# Fitting an antibody to a monooxygenase surface

How does an antibody grip a surface that mixes oily side chains, charges of both signs and exposed backbone? Nonpolar groups need close-fitting cover, while buried polar groups need partners to replace water. That is the problem posed by this antibiotic biosynthesis monooxygenase family protein from Ferrovibrio sp. None of these binders has been made or assayed; all structures and binding effects are computed.

Target: MTLASHQDIVTSWPHRRTAVARIWKGRTPAARADEYAAILQKSCDLIASKQGNLGVQMFRNDEGDVAHFMVISYWPAMEAMRTWSGGDDVRRVHHLPEDMDFLLELPEFVEVYELQHNAWVTRAT

Starting antibody Fv: VH: QVQLVQSGAEVKKPGSSVKVSCKASGYDFDFDVINWVRQAPGQGLEWMGRIITFTDRTDYNGKFKGRVTITADKSTSTAYMELSSLRSEDTAVYYCARLDLEEFSLKYWGQGTLVTVSS VL: DIVMTQTPLSLPVTPGEPASISCRSSKSVLSRFRIIFLYWYLQKPGQSPQLLIYQNSKPASGVPDRFSGSGSGTDFTLKISRVEAEDVGVYYCAQYVRKRFTFGGGTKVEIK

The two are predicted to dock like this:
């Protein structure tokens, strides 16, 4: 009867009722997009390793000469993001060192939204 | 608390090499940019190069091309600068400094390492 | 490469009076992101350099209000509105365009 680990709670995203989403958006020239995507994927893996992280998703949409990236990371509360952001204001972008080489602009802030409803589909069969 | 602690002073002969270490603590070394800056006695600051610890990419001041090698060991959170073919004019204090990725500034500096090159 | 030229080389000061240090860059230090990559450092005697001003005019954390940076194009100024004895040392301007630092030659500030 000794059950319910903290890991089950932390990794139970489909059942999560409270969270915040940290949303970063960035754009690269299409010619540099594949190279940047590889770097960005590695950074997503690092974000996922941080204490308190609930998950990370990386999205890409290519439009003509420009690739649009979006990274959404999920956290139990805004203060938990500090294990990634590290600064006084967790809403500031935590730039990759490479961002100056690849990005068309350097956004100053991410967007943060509180989870209101989570209808994640988990039906396997 | 962000800290950079450098290895101790060294005395070297001309023609030899020196390797200075810079151990980081109090922050995530995996996505770091460590710069090396030197200062000869009574002189100003001279940027030598940098390493991006995530990708191991380096950029060097052309004045030191071929003599400077900057490396990092993420398992020990330590950056290294090696200067080869030492000359007496390489006598200087060598600093490591961390680039702040919000300000793009050298915000945190090591205590400096005196390297003396004499016969 | 961008050459940074500071004037004066030596600046004797009287405590309580204002002081001003000029820095000129050989090329623009405005990045493609419209960030002015111009910085001011103070190296007090026997210490590592410390950041005073970043991105032309922004004070670093813990820097007293008496320090201010300004300028545009290739001409930049650090002002100390009221010099204190603890402000002695060598002041350096620096630039970070193209992700490599170059420093001015320094301005030695000392009490006269």
């Amino acid at each position: 009867m000794t059950l319910a680990s903290h890991q089950d709670i932390v990794t139970s995203w489909p059942h999560r009722r409270t969270a915040v989403a940290r949303i970063w958006k960035g754009r690269t020239p299409a010619a540099r997009a594949d190279e940047y995507a590889a770097i960005l994927q590695k950074s997503c893996d690092l974000i996922a390793s941080k204490q308190g992280n609930l998950g990370v998703q990386m999205f890409r949409n290519d439009e003509g000469d420009v690739a649009h990236f979006m990274v959404i990371s999920y956290w139990p509360a805004m203060e938990a993001m500090r294990t990634w952001s590290g600064g006084d204001d967790v809403r500031r972008v935590h730039h990759l060192p490479e961002d100056m080489d690849f990005l068309l602009e350097l956004p100053e802030f991410v967007e943060v939204y509180e989870l209101q409803h989570n209808a994640w589909v988990t039906r396997a069969t | 608390q962000v800290q950079l602690v450098q290895s101790g002073a060294e005395v070297k002969k001309p023609g030899s090499s020196v390797k200075v270490s810079c151990k980081a603590s109090g922050y995530d070394f995996d996505f770091d940019v460590i710069n090396w800056v030197r200062q000869a006695p009574g002189q100003g600051l001279e940027w030598m190069g940098r390493i991006i610890t995530f990708t191991d990419r380096t950029d060097y001041n052309g004045k030191f091309k071929g003599r400077v090698t900057i490396t990092a060991d993420k398992s020990t959170s330590t950056a290294y600068m090696e200067l080869s073919s030492l000359r007496s004019e390489d006598t200087a204090v060598y600093y490591c400094a961390r680039l702040d990725l919000e300000e793009f500034s050298l915000k945190y500096w090591g205590q400096g390492t005196l390297v003396t090159v004499s016969s | 490469d961008i050459v940074m030229t500071q004037t004066p080389l030596s600046l004797p000061v009287t405590p309580g009076e204002p002081a001003s240090i000029s820095c000129r860059s050989s090329k623009s230090v405005l990045s493609r992101f419209r960030i002015i990559f111009l910085y001011w450092y103070l190296q007090k005697p026997g210490q590592s350099p410390q950041l005073l001003i970043y991105q032309n005019s922004k004070p670093a954390s813990g820097v007293p209000d008496r320090f201010s940076g300004s300028g545009s194009g290739t001409d930049f100024t650090l002002k100390i509105s009221r010099v204190e004895a603890e402000d002695v040392g060598v002041y350096y301007c620096a630039q970070y365009v193209r992700k490599r630092f170059t420093f001015g030659g320094g301005t030695k500030v000392e009490i006269k």

Numbering is sequential along each chain. Antibody residues are marked heavy-chain or light-chain; unmarked residues are the target's. Each round modifies the parent, the best design so far.

## Round 1

Heavy-chain F31->L with light-chain F33->G: good idea or bad for binding?

Prediction: Neither, really. Binding holds steady.

Heavy-chain L31 keeps the ring's contacts with L46 and W84 but trades L96 and P97 for H94. Light-chain G33 gives up packing on M100 and L104 through L106, and forms a backbone hydrogen bond with L104. Light-chain I35 and F37 reach L106, perhaps compensating. The parent stays.

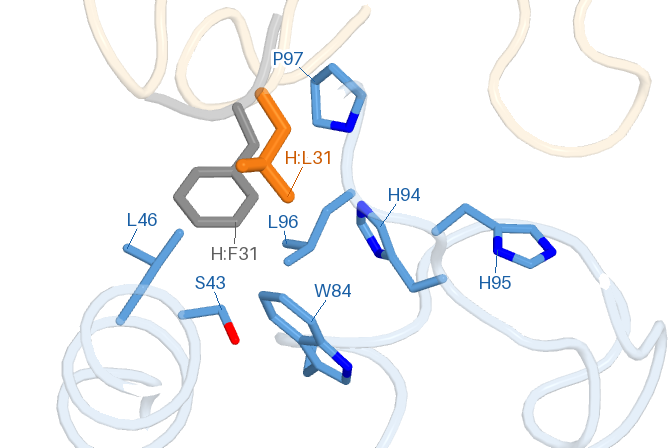
Heavy-chain F31->L near L46, W84 and P97, with the old side chain gray, the new one orange and target residues blue. Each close-up shows one of several predicted models, with close polar atoms joined by dashes; the text goes by what most predictions agree on, which may be fewer bonds.

## Round 2

Is light-chain K99->H an upgrade over the parent?

Prediction: No, it is a sideways move.

The lysine forms a salt bridge with D101. Histidine substitutes a hydrogen bond and adds packing on M100, apparently an even exchange. The swap is dropped.

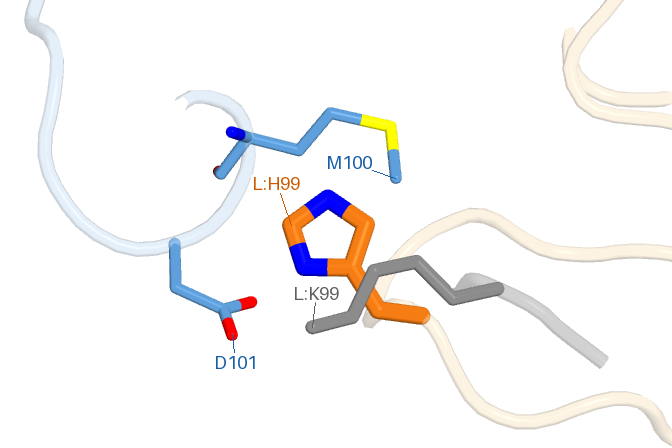
Light-chain K99->H beside M100 and D101.

## Round 3

Would replacing the parent with the heavy-chain D28->E variant improve binding?

Prediction: No, the change is lateral.

Both acids pair with K50, whose flexible side chain probably accommodates either length. The parent stands.

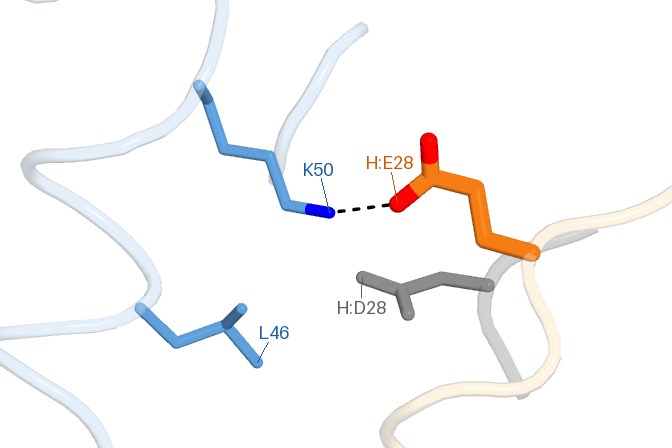
Heavy-chain D28->E with L46 and K50.

## Round 4

Does the variant with heavy-chain V33->A and light-chain R32->K bind worse than the parent?

Prediction: No, they are comparable.

The alanine still touches P97. The arginine hydrogen-bonds to the backbone of M100 and L103, while lysine reaches only L103. Both swaps preserve part of the original role, which may suffice here. Neither is kept.

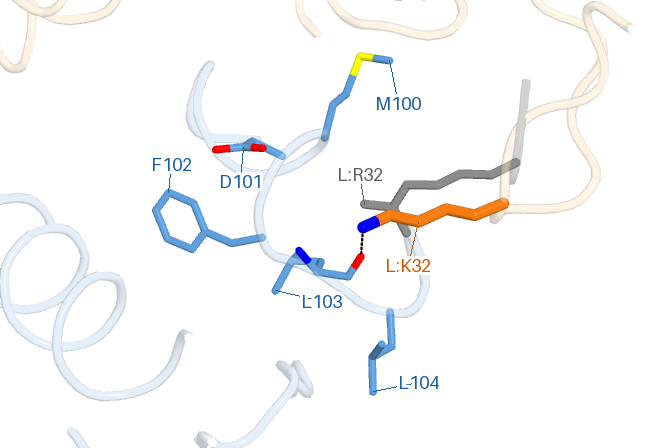
Light-chain R32->K along the stretch from M100 to L104.

## Round 5

Is heavy-chain L101->S a good or bad idea for binding?

Prediction: Neither; affinity stays about level.

Leucine rests on P97. Serine instead hydrogen-bonds to H94 and pairs its backbone with that of H95, while heavy-chain T55 loses its bond to E98. Polar contacts seem to offset the lost packing, and the parent remains.

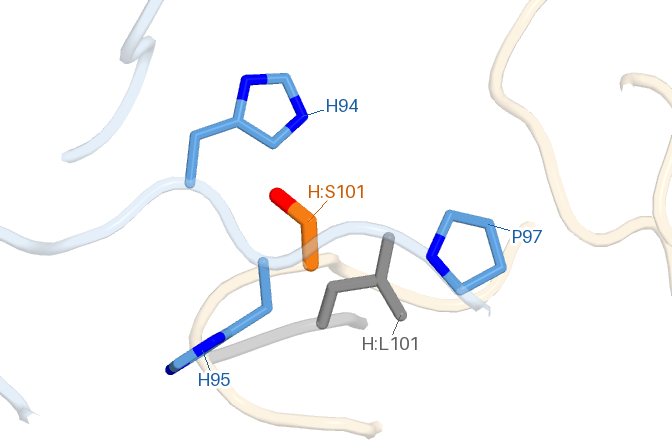
Heavy-chain L101->S near H94, H95 and P97.

## Round 6

Do light-chain R32->E and F33->Y together upgrade the parent?

Prediction: No, they are a large downgrade.

The glutamate only grazes M100, losing arginine's backbone hydrogen bonds. The tyrosine retains the ring's packing and bonds to the M100 and L103 backbone itself. Charge reversal is the likelier culprit, since carboxylate cannot donate to carbonyls and D99, D101 and E105 lie nearby, but this pairing does not isolate it. Both swaps are discarded.

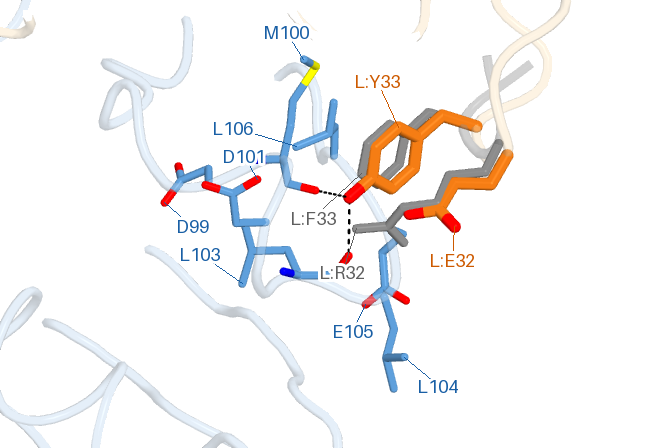
Light-chain R32->E and F33->Y with M100, D101, L103 and E105.

## Round 7

Would adopting heavy-chain D30->E strengthen the hold on the target?

Prediction: No, it makes little difference.

The aspartate has no stable contact in this parent. The longer glutamate reaches L46, but that touch seems worth little, and it is not retained.

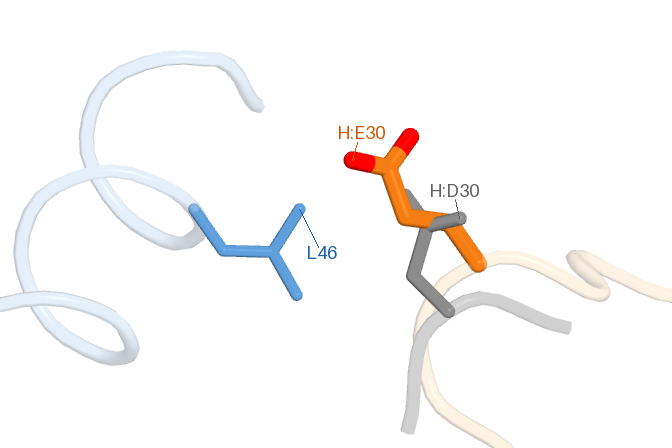
Heavy-chain D30->E beside L46.

## Round 8

Is binding worse with heavy-chain D28->E and light-chain F33->Y?

Prediction: No, it is similar to the parent's.

The glutamate keeps the K50 salt bridge, and heavy-chain T55 lets go of E98. The tyrosine adds the backbone bonds seen in round 6, this time with light-chain R32 present. Its tolerance here strengthens the suspicion that light-chain R32->E caused that loss. The parent carries on.

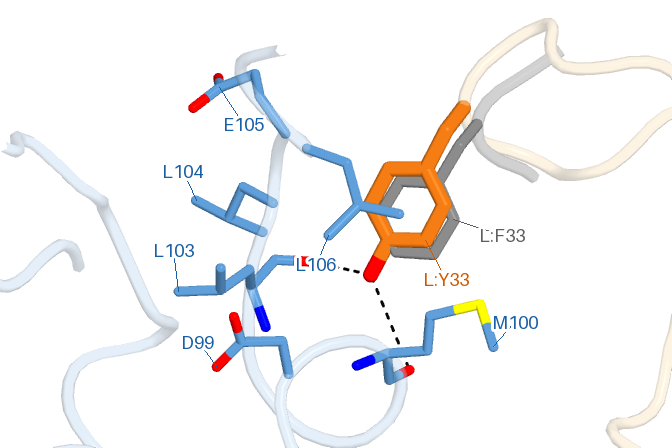
Light-chain F33->Y against M100 and L103 through L106.

## Round 9

Light-chain R32->K on its own: good idea or bad?

Prediction: Neither. Binding is essentially unchanged.

Lysine again keeps the L103 backbone bond and loses the one to M100. A positive hydrogen-bond donor appears to matter more than arginine's particular shape. Arginine stays.

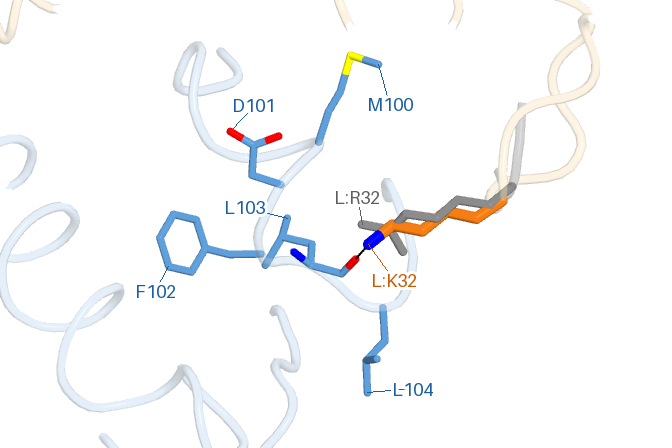
Light-chain R32->K with M100, D101 and L103.

## Round 10

Are heavy-chain D28->I and F31->I an upgrade over the parent?

Prediction: Yes, binding improves.

Heavy-chain I28 gives up the salt bridge and only brushes K50, but heavy-chain D30 takes over that pairing and packs on L46. Heavy-chain I31 holds L46, W84 and P97 while releasing L96. The loop may seat better this way, though neither swap can be credited alone. Both enter the new parent.

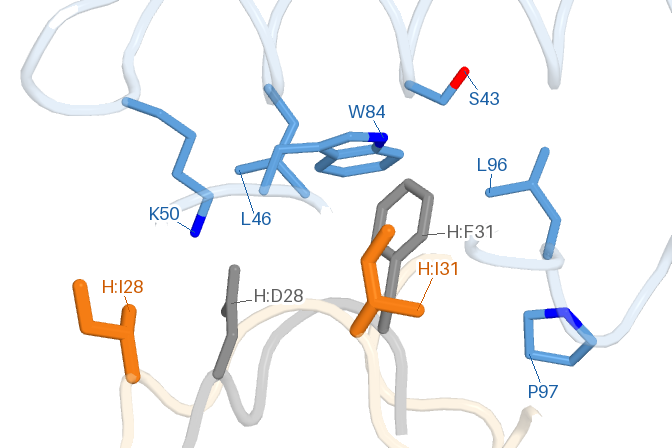
Heavy-chain D28->I and F31->I near L46, K50, W84 and P97.

## Round 11

Would switching to the light-chain Y96->L variant improve binding?

Prediction: No, it is a lateral step.

Leucine lies against M100 as tyrosine does, suggesting that nonpolar contact is enough. Light-chain K99 loses its M100 contact and D101 salt bridge without evident cost. The swap is left behind.

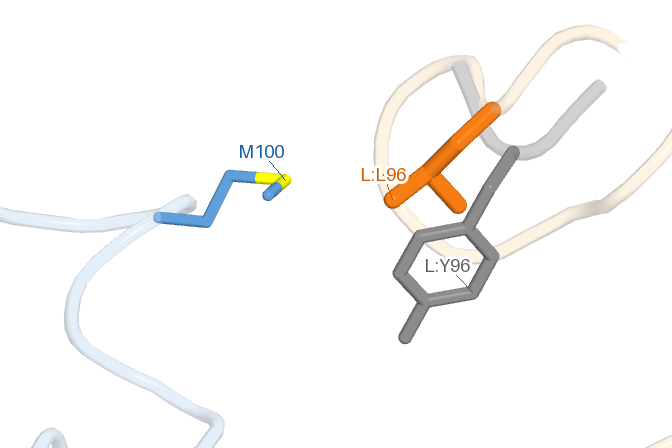
Light-chain Y96->L against M100.

## Round 12

Does heavy-chain D30->E bind worse than the current parent?

Prediction: No, the two are on a par.

Unlike in round 7, the aspartate now has a K50 salt bridge to lose. Glutamate keeps only the L46 contact, but heavy-chain I28 gains W84 and heavy-chain I31 gains L96, possibly balancing the loss. The parent is unchanged.

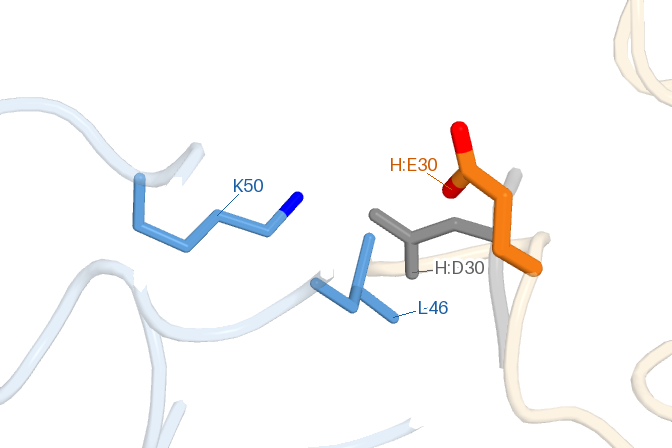
Heavy-chain D30->E with L46 and K50.

## Round 13

Heavy-chain E102->R: good idea or bad for binding?

Prediction: Good idea; affinity rises.

Glutamate packs against R92 without a salt bridge. Arginine keeps that contact, lies on G86 and hydrogen-bonds to the S85 backbone, while its own backbone bonds to R92. A long donor plausibly suits the carbonyl at this helix end, despite the positive neighbor. Farther away, light-chain K58 pairs with E108 and light-chain I35 meets L106, which may also help. This variant becomes the parent.

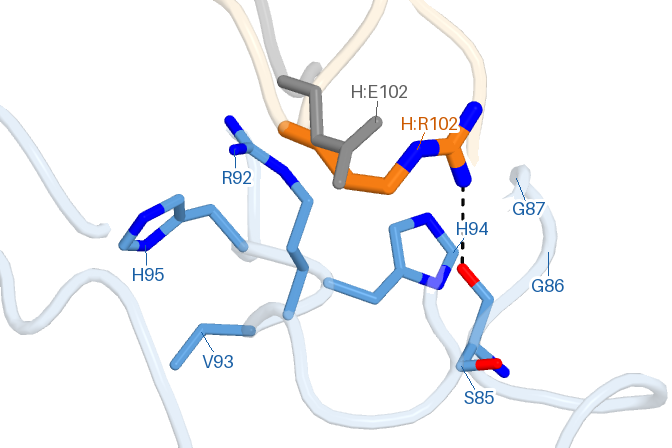
Heavy-chain E102->R near S85, G86 and R92.

## Round 14

Is heavy-chain F54->L an upgrade for binding?

Prediction: No, it is a downgrade.

Phenylalanine packs against K42, whereas leucine hardly reaches it. A broad ring probably covers the lysine's hydrocarbon stem better. Heavy-chain R102 also loses G86, and light-chain I35 loses L106. Phenylalanine is retained.

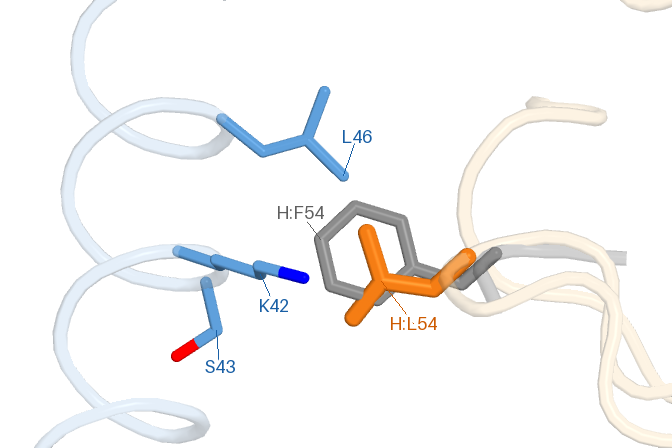
Heavy-chain F54->L beside K42, S43 and L46.

## Round 15

Would taking heavy-chain V33->A with light-chain F33->Y improve on the parent?

Prediction: No, it is a setback.

Alanine now loses steady contact with P97. Tyrosine preserves the ring's packing and bonds to the L103 backbone, but the contacts of heavy-chain D30 with K50 and light-chain I35 with L106 weaken, the former losing its salt bridge. Each swap was tolerated in another pairing on the starting design, so either the combination or the changed parent may be responsible. Neither is kept.

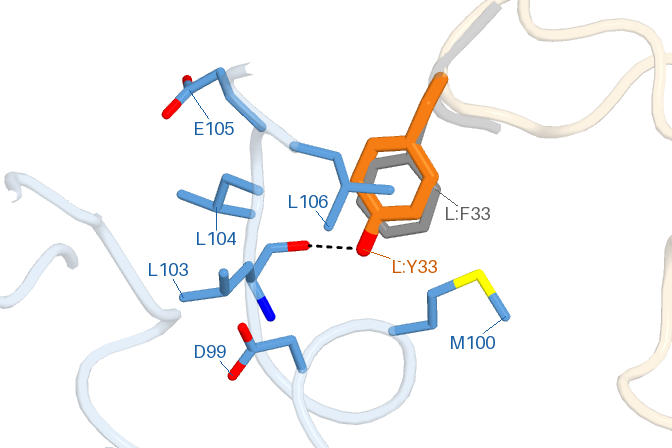
Light-chain F33->Y with M100, L103, L104 and L106.

## What this target wants

The best design comes from round 13 and carries heavy-chain D28->I, F31->I and E102->R. It is predicted to bind far better than the start, with moderate confidence in the modelled interface.

Final sequence: VH: QVQLVQSGAEVKKPGSSVKVSCKASGYIFDIDVINWVRQAPGQGLEWMGRIITFTDRTDYNGKFKGRVTITADKSTSTAYMELSSLRSEDTAVYYCARLDLREFSLKYWGQGTLVTVSS VL: DIVMTQTPLSLPVTPGEPASISCRSSKSVLSRFRIIFLYWYLQKPGQSPQLLIYQNSKPASGVPDRFSGSGSGTDFTLKISRVEAEDVGVYYCAQYVRKRFTFGGGTKVEIK

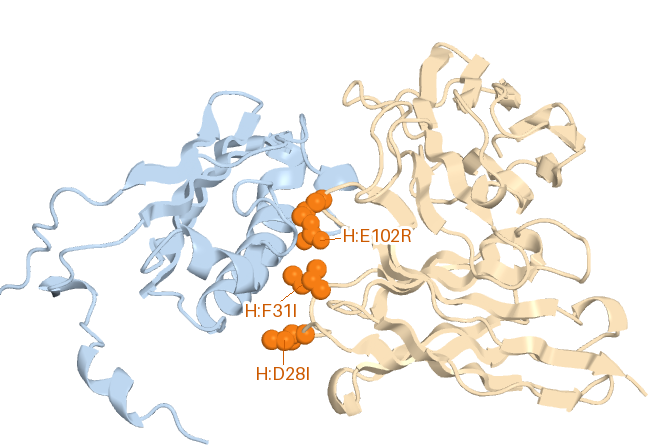
The final complex, with the target pale blue, the binder pale orange and side chains changed from the start as orange spheres.

The predictions favor nonpolar cover over two patches. Heavy-chain I31, paired with I28, sits on L46, W84 and P97, with heavy-chain V33, I52 and L101 also on the proline. Heavy-chain F104 and light-chain F33, F37 and Y96 gather around M100, with heavy-chain F104 and light-chain F33 extending to L106. Several of these positions tolerate smaller side chains, but K42 appears to prefer the ring of heavy-chain F54.

They also favor positive donors facing exposed backbone: arginine at heavy-chain 102 for S85, and arginine or lysine at light-chain 32 for L103. The salt bridges to K50 and D101 look more negotiable. The changes to avoid, on these predictions, are an acid at light-chain 32 (tried only alongside light-chain Y33), leucine at heavy-chain 54, and heavy-chain A33 combined with light-chain Y33.